The target is a DUF721 domain-containing protein from Terriglobus, possibly just one domain of it.

Target sequence: MQTMRDLLRSVLGDSLSALPPVERLAAAWPVAAGSSIAVHSLVARLEGTVVTVHVADRAWLQQLRSMTPQLRGELSRIARVPLTDILFEYSHD

Starting antibody Fv (chains H: and L:, each numbered sequentially; unprefixed residues are the target's): VH: DVQLKQSGSSLVQPSQSLSVTCTVSGFSLTKYTIHWVRQSPGKGLEWLGVIWLDGYTGYNAAFISRLSITKDNSKSQVFFKMNSLQARDTAIYYCARENHGDDDSEPMVYWGQGTSVTVSS VL: DIQVTQTPSSLSASLGGKVTITCKTSQDIDNELAWYQHKPGKGPRLLIHYASKLQPGIPSRFSGSGSGRDYSFSISNLEPEDIATYYCLQYYTLNTFGGGTKLEIK

Computed backbone of the complex, before any changes:
């Protein structure tokens, strides 16, 4: 049985198909990462297949970097954008 | 006065489990991460795992199948459990807190006193 | 997991001399490399973080440098209290200690 999160991912992906890739990634980020992570971070840019996410709290950097395989897979699937990596960078805003 | 106090030394029989409690004071587990490290005669310092602010964990790949770290924020306690110990797991086990400042992150800075674990042959 | 190769595994040097230890990582770690001193009967002591930033209270004869995948640590004007085992640590994603360098002073 598909979970509510899986249903939201599917519907969101369909709704985003008209946006440029970086905007699809930005809209998908809160769903892929969850609310506790998304309140501290945002998609900043896409260069090729590498997305950069800015992180507002240094306490989260190591955790997010360790979660890259899972986050990259989910983000790529929801946004329907091929990704080879996520780079997490500290940024005040 | 940041302090990390660990439960005492253990003698463990082969294949049994190790449990170590790290009780912290002077800071909140909701604001700081706790790491576990061991020092063994054969391999020196080895990083074992971490529990982050929201309770998510990261483990050294060599230990992930037998290691579990949990915490109770209200009791200021972190719980380390490792299963299936063998002689090579004889070591001193440490909990440690990282630091983070405005300019950059610092790794493990404050250390517990260590828990000496001997696995009988 | 990021692999860390620390060399050499042991050193012997004279008082007042200088030693250099290196660490190489399997990927770029954005200078998130630390150096620790470990003496028997004591917990590890952080000397340097972020490749080159000296911790408060650590003498300036300790130094670190490097970037990308290649990092170095040096002790100048060696003193008897420097007898220890030294470790690098990458802390970019998870954590990995180097194999350690045992320093002896003649």

All structures and binding effects here are computed predictions, not measurements.

## Mutant 1

The replacements are H:Y56N, L:Y92W, L:T93M and L:L94T. In CDR-H2, H:Tyr56 rests against Gln63 and Met67. In CDR-L3, L:Tyr92 and L:Thr93 contact Arg65, L:Thr93 hydrogen-bonds to Ser66's backbone, and L:Leu94 touches Ser66 while its backbone bonds to Gln62.

The set is expected to leave binding about unchanged and is not kept. H:Asn56 only grazes Gln63, but L:Trp92 and L:Met93 still cover Arg65, and L:Met93 takes over packing against Ser66. Gains and losses may cancel.

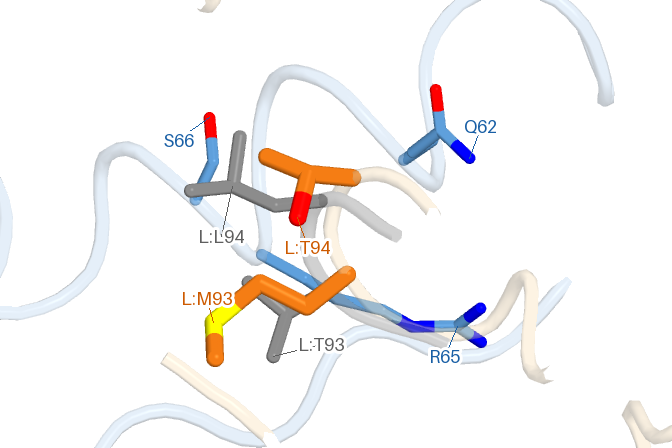
L:T93M and L:L94T beside Gln62, Arg65 and Ser66, with old side chains gray, new ones orange and target residues blue. Only one of the repeated predictions is pictured each time, with dashes for its possible hydrogen bonds; the text counts only contacts that most of the models share.

## Mutant 2

L:Y50R replaces a CDR-L2 tyrosine that has no lasting target contact.

The predicted verdict is neutral, so the starting design stays. L:Arg50 sits near the similarly charged Arg58, while H:Ser105 gains contact with Arg58, perhaps offsetting some repulsion.

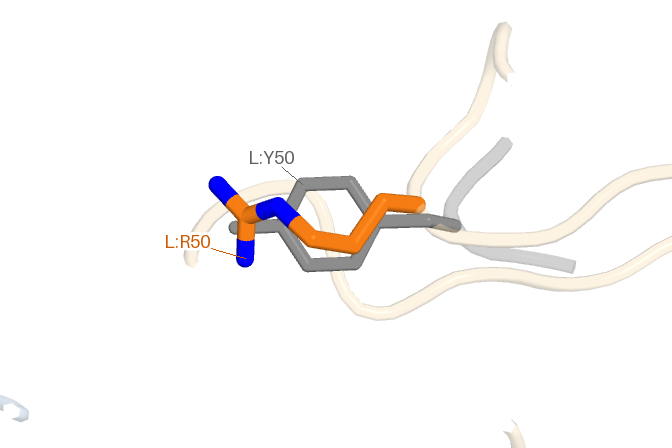
L:Y50R, with no target residue close enough to draw.

## Mutant 3

L:L94Q swaps the leucine that touches Ser66 and bonds to Gln62 through its backbone.

This makes predicted binding stronger, giving a new best design so far. The Gln62 bond survives, but the Ser66 packing and L:Thr93's bond to Ser66 disappear. The contacts don't explain the gain.

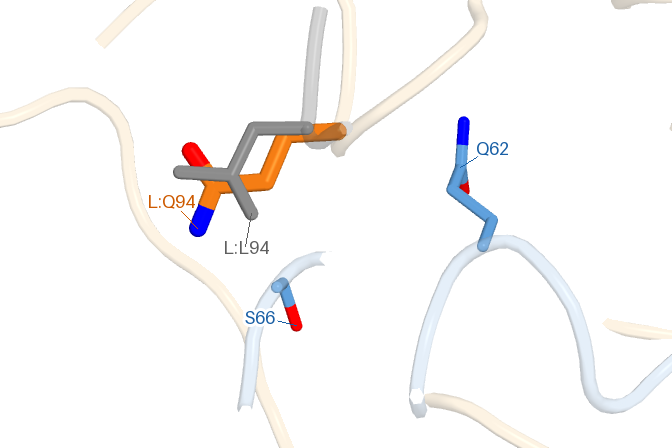
L:L94Q beside Gln62 and Ser66.

## Mutant 4

H:Y56F removes the hydroxyl from the ring against Gln63 and Met67. H:S105Y enlarges a CDR-H3 serine that just brushes Arg58 and Leu61.

The computed call is that binding is sharply down. H:Tyr105 meets Arg58, and CDR-H3 gains hydrogen bonds to Tyr90 and His92. However, H:Phe56 hardly reaches Gln63, and H:Trp52 loses its bond to Gln62. The CDR-H2 losses may outweigh the gains.

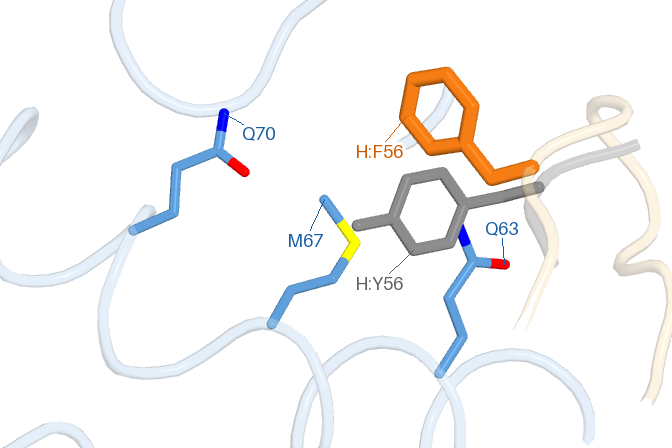
H:Y56F with Gln63, Met67 and Gln70.

## Mutant 5

L:Y91H and L:Y92R replace two tyrosines, the first backbone-bonded to Gln62 and the second lying against Arg65.

The pair is expected to weaken the complex. L:His91 keeps the backbone bond, but L:Arg92 puts positive charge against Arg65, making repulsion a plausible cause.

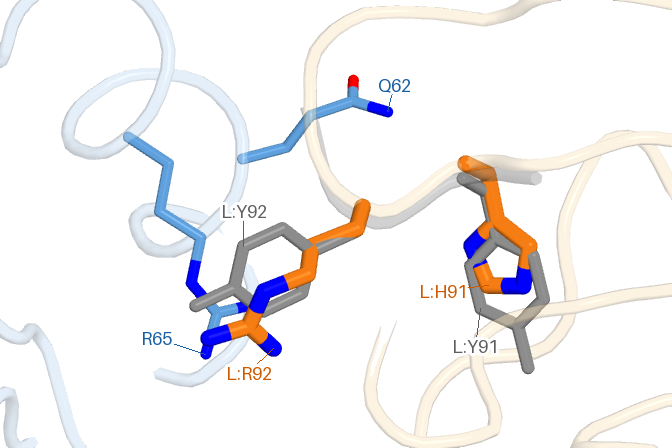
L:Y91H and L:Y92R with Gln62 and Arg65.

## Mutant 6

H:D54Y replaces a CDR-H2 aspartate that contacts Trp60 and hydrogen-bonds to Gln63.

In the model, this destabilizes binding. H:Tyr54 lies against Ser36 and Trp60, but the Gln63 bond goes, as does H:Trp52's packing against Gln62. In this background, the ring apparently doesn't repay those losses.

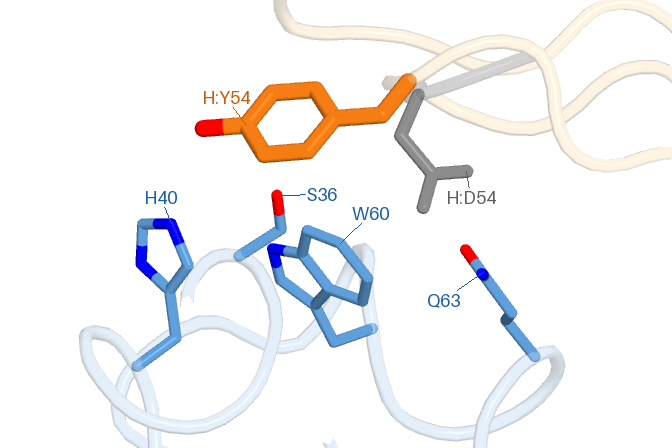
H:D54Y with Ser36, His40, Trp60 and Gln63.

## Mutant 7

H:D54Y now comes with L:Q94G, changing both the aspartate at Trp60 and Gln63 and the glutamine whose backbone bonds to Gln62.

Together they make predicted binding much weaker, and the antibody can't be placed reliably. Since H:D54Y alone costs less, glycine probably adds harm, perhaps by loosening CDR-L3.

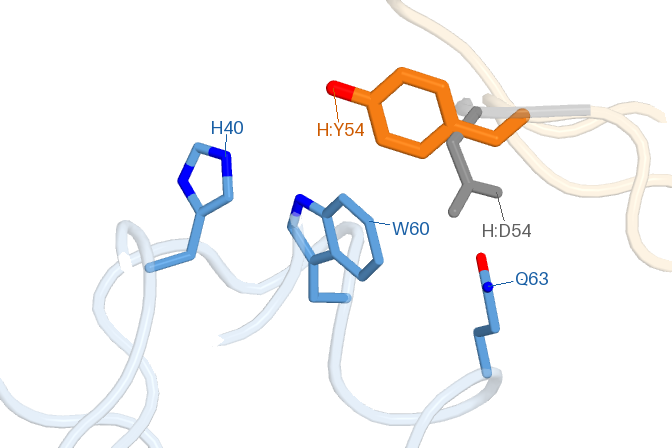
H:D54Y with His40, Trp60 and Gln63.

## Mutant 8

This combines H:S105Y, L:E32D, L:T93A and the reversion L:Q94L. H:Ser105 brushes Arg58 and Leu61, L:Glu32 in CDR-L1 forms a salt bridge with Arg65, L:Thr93 touches Arg65, and L:Gln94 is backbone-bonded to Gln62.

Predicted binding is up, and all four are carried forward. L:Asp32 keeps the salt bridge, L:Asp30 joins it, and L:Ala93 still touches Arg65. L:Leu94 bonds through its backbone to Gln62 and Ser66. H:Tyr105 leans on Arg58, and H:Asp103 bonds to Tyr90. Better charge pairing around Arg65 may help, though no single replacement can be credited.

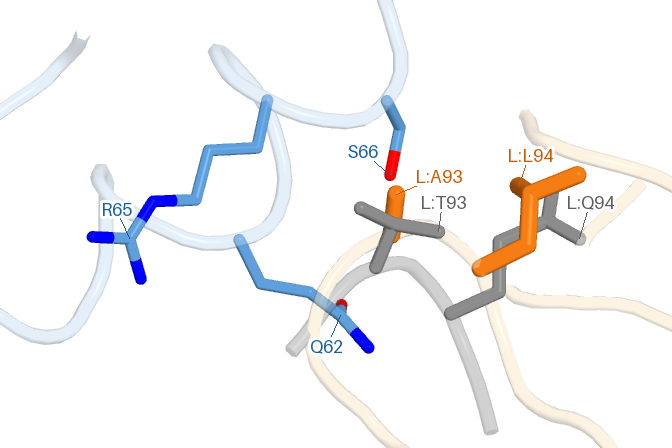
L:Q94L and L:T93A with Gln62, Arg65 and Ser66.

## Mutant 9

The replacements are H:H100Q, L:Y91L, L:A93T and L:L94G. The old residues touch Ala59, Gln62 (faintly), Arg65, and Gln62 plus Ser66, respectively.

They are expected to weaken the complex greatly. H:Gln100 retains Ala59 and L:Leu91 bonds to Gln62, but L:Thr93 makes only glancing contact and L:Gly94 lets go. Heavy-chain bonds to Gln62 and Tyr90 also vanish. Glycine's flexibility is again a suspect.

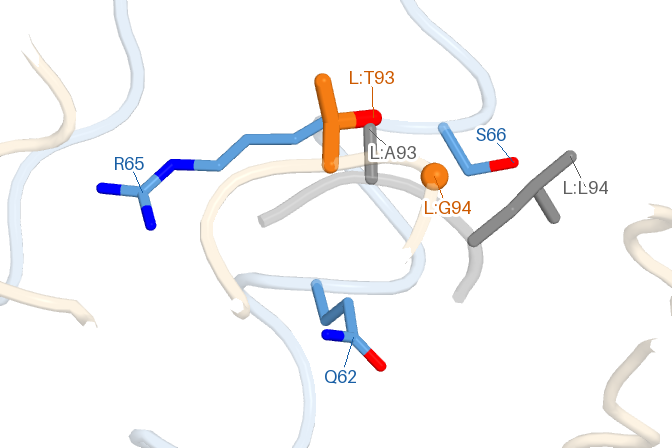
L:A93T and L:L94G with Gln62, Arg65 and Ser66.

## Mutant 10

Here H:Y56W, H:Y105I, L:D32N and L:Y92R go in together. H:Tyr56 touches Met67, H:Tyr105 touches Arg58, and L:Asp32 and L:Tyr92 both engage Arg65.

The predicted verdict is destabilizing. H:Ile105 still meets Arg58, but H:Trp56 leaves Met67. Arg65 loses its salt bridges and gains a positive neighbor in L:Arg92, a likely source of the penalty.

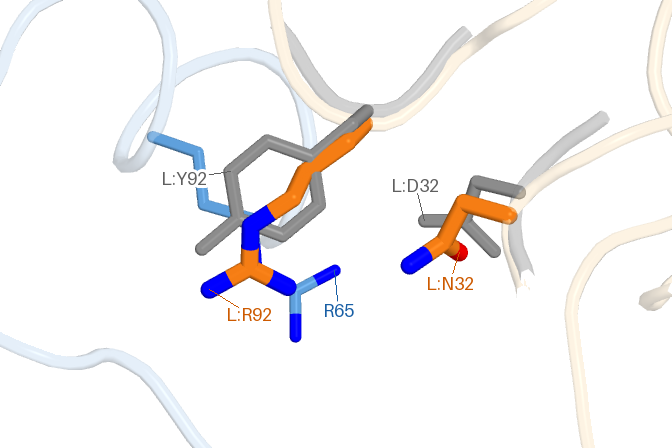
L:Y92R and L:D32N beside Arg65.

## Mutant 11

This one carries H:L53W, H:D54Y, H:Y56F and L:L94R. The old CDR-H2 residues cover Trp60, Gln63 and Met67, while L:Leu94 holds Gln62 and Ser66.

The set makes computed binding much weaker. No dependable arrangement of the complex emerges, so crowding by the larger side chains is only a guess.

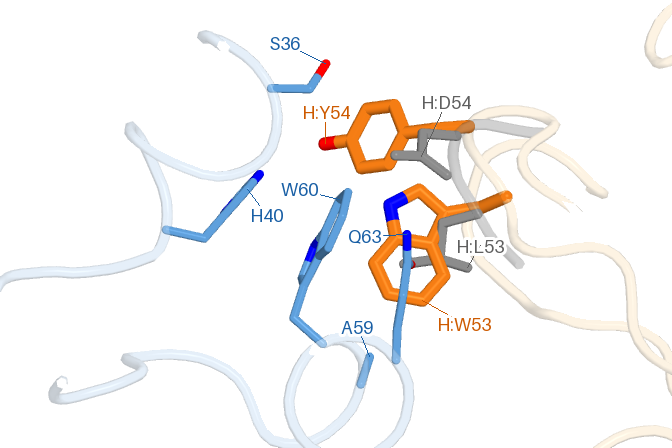
H:D54Y and H:L53W laid onto the earlier design's pose, near Ser36, His40, Ala59, Trp60 and Gln63.

## Mutant 12

The replacements are H:D54H, H:D103E, L:D32E and L:L94K. H:Asp54 engages Trp60 and Gln63, and H:Asp103 reaches Arg58, Tyr90 and His92. L:Asp32 pairs with Arg65, and L:Leu94 holds Gln62 and Ser66.

The model's call is that binding is down. The light chain keeps its salt bridge and backbone bonds, but H:His54 trades Gln63 for Ser36, and H:Glu103 retains only a backbone bond to Arg58. The longer acid may fit poorly beside Tyr90 and His92.

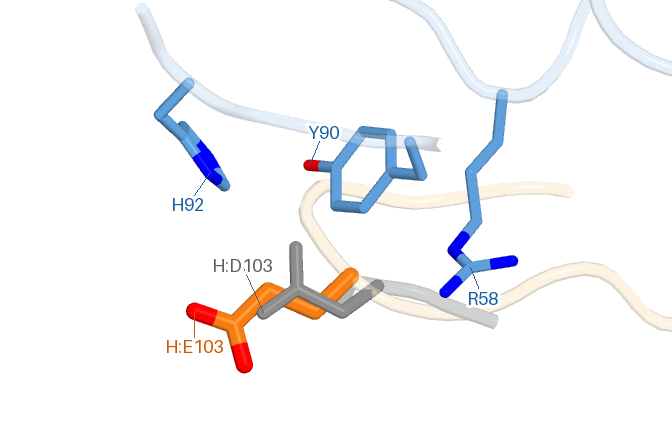
H:D103E with Arg58, Tyr90 and His92.

## Mutant 13

H:Y56F, on its own, alters the tyrosine resting against Met67.

It is expected to leave the complex about as stable, and is not kept. H:Phe56 makes the same contact, suggesting that the hydroxyl matters little in this background.

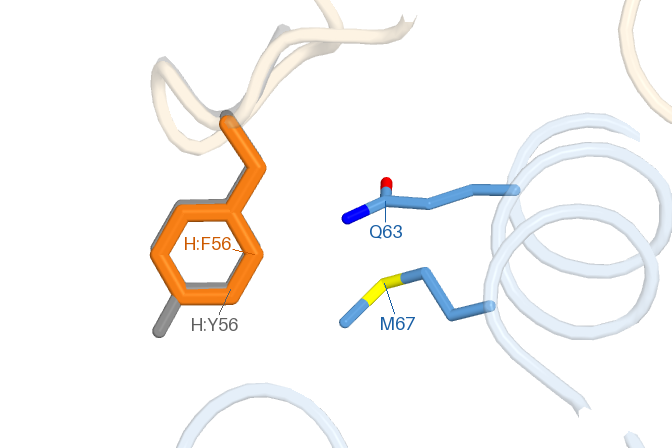
H:Y56F with Gln63 and Met67.

## Mutant 14

H:D104G removes a side chain that skims Arg58, and L:A93L enlarges one touching Arg65.

The prediction is strongly destabilizing. L:Leu93 adds contact with Ser66, but the bonds from H:Trp52 to Gln62, H:Asp103 to Tyr90 and L:Asp30 to Arg65 all go. A looser CDR-H3 or a bulkier CDR-L3 could be shifting the fit.

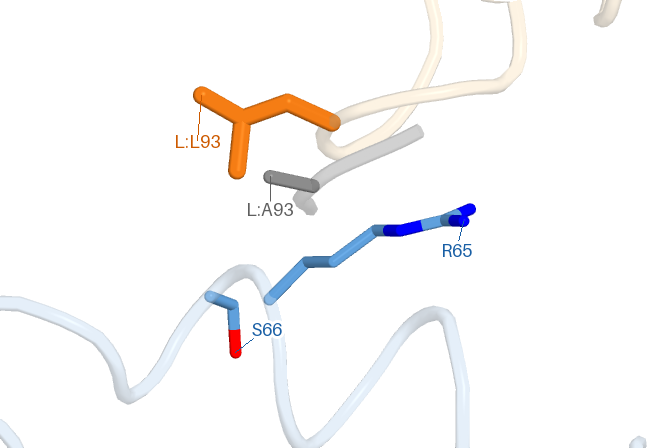
L:A93L with Arg65 and Ser66.

## Mutant 15

This combines H:W52Y, H:D54N, H:Y56S and L:Y92W. H:Trp52 bonds to Gln62 and touches Gln63 and Ser66. H:Asp54 engages Trp60 and Gln63, H:Tyr56 touches Met67, and L:Tyr92 touches Arg65.

These make predicted binding much weaker and leave the antibody's placement uncertain. Shrinking two CDR-H2 aromatics may remove too much packing surface.

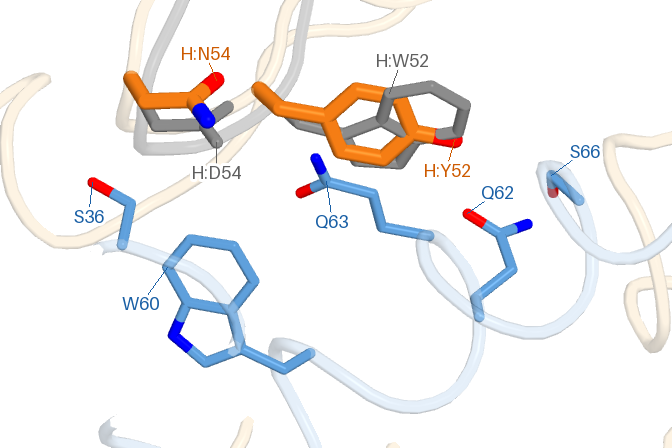
H:W52Y and H:D54N laid onto the earlier design's pose, near Ser36, Trp60, Gln62, Gln63 and Ser66.

## Mutant 16

H:D54Y is paired with L:Y50R. H:Asp54 engages Trp60 and Gln63, while L:Tyr50 makes no lasting contact.

Computed binding is up, and both are kept. H:Tyr54 lies against Ser36 and Trp60, and H:Tyr105 now reaches Gln62, although H:Trp52 and L:Asn95 lose their bonds to it. L:Arg50 again sits near Arg58. Neither replacement helped alone in earlier backgrounds, so the gain probably depends on their pairing or on mutant 8's changes.

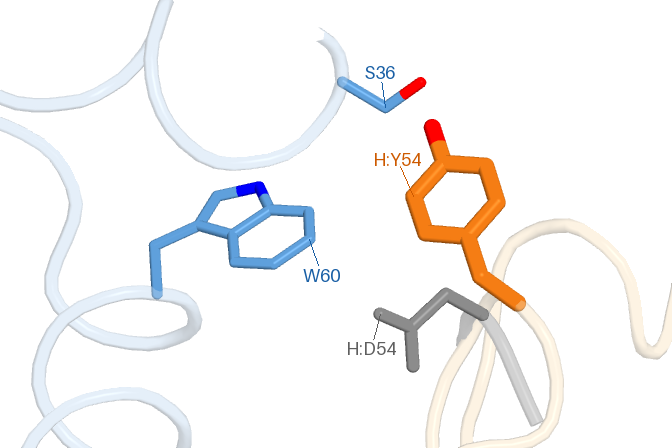
H:D54Y with Ser36 and Trp60, the old binder laid onto the new pose.

## The resulting design

Mutant 16 is the overall best, with a confidently modelled interface and much stronger predicted binding than the start. It carries H:D54Y, H:S105Y, L:E32D, L:Y50R and L:T93A.

Final sequence: VH: DVQLKQSGSSLVQPSQSLSVTCTVSGFSLTKYTIHWVRQSPGKGLEWLGVIWLYGYTGYNAAFISRLSITKDNSKSQVFFKMNSLQARDTAIYYCARENHGDDDYEPMVYWGQGTSVTVSS VL: DIQVTQTPSSLSASLGGKVTITCKTSQDIDNDLAWYQHKPGKGPRLLIHRASKLQPGIPSRFSGSGSGRDYSFSISNLEPEDIATYYCLQYYALNTFGGGTKLEIK

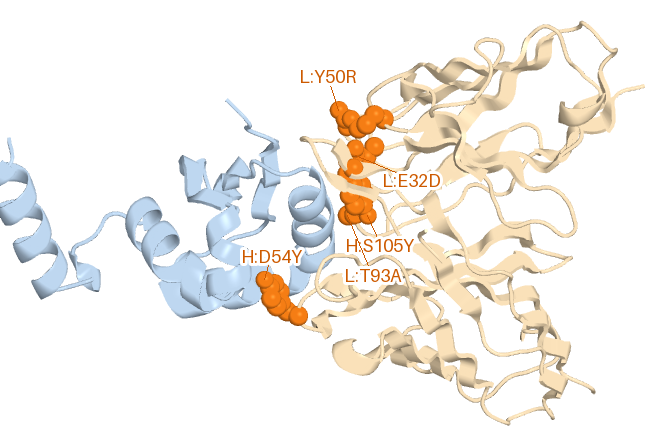
The whole final complex, target pale blue and binder pale orange, with side chains that differ from the start as orange spheres.

## What this target wants

The predictions favor a binder that covers the helical stretch from Arg58 to Met67. Arg65 suits acids at L:30 and L:32, with an aromatic at L:92 and, in the best design, a small alanine at L:93. Gln62 and Ser66 take backbone hydrogen bonds from CDR-L3, where L:94 accepts leucine or glutamine.

On the heavy chain, the predictions favor aromatics: H:Trp52 over Gln63, Ser66 and Met67, H:Tyr56 against Ile37 and Met67, H:His100 at Ala59, and H:Tyr105 across Arg58, Ala59 and Gln62. The short acid H:Asp103 reaches His92. Tyrosine at H:54 covers Ser36 and Trp60, but is favored only in the final combination.

They argue against arginine at L:92, neutralizing L:32, glycine at L:94 or H:104, and remodelling several CDR-H2 residues at once, though each of these was tested only alongside other replacements.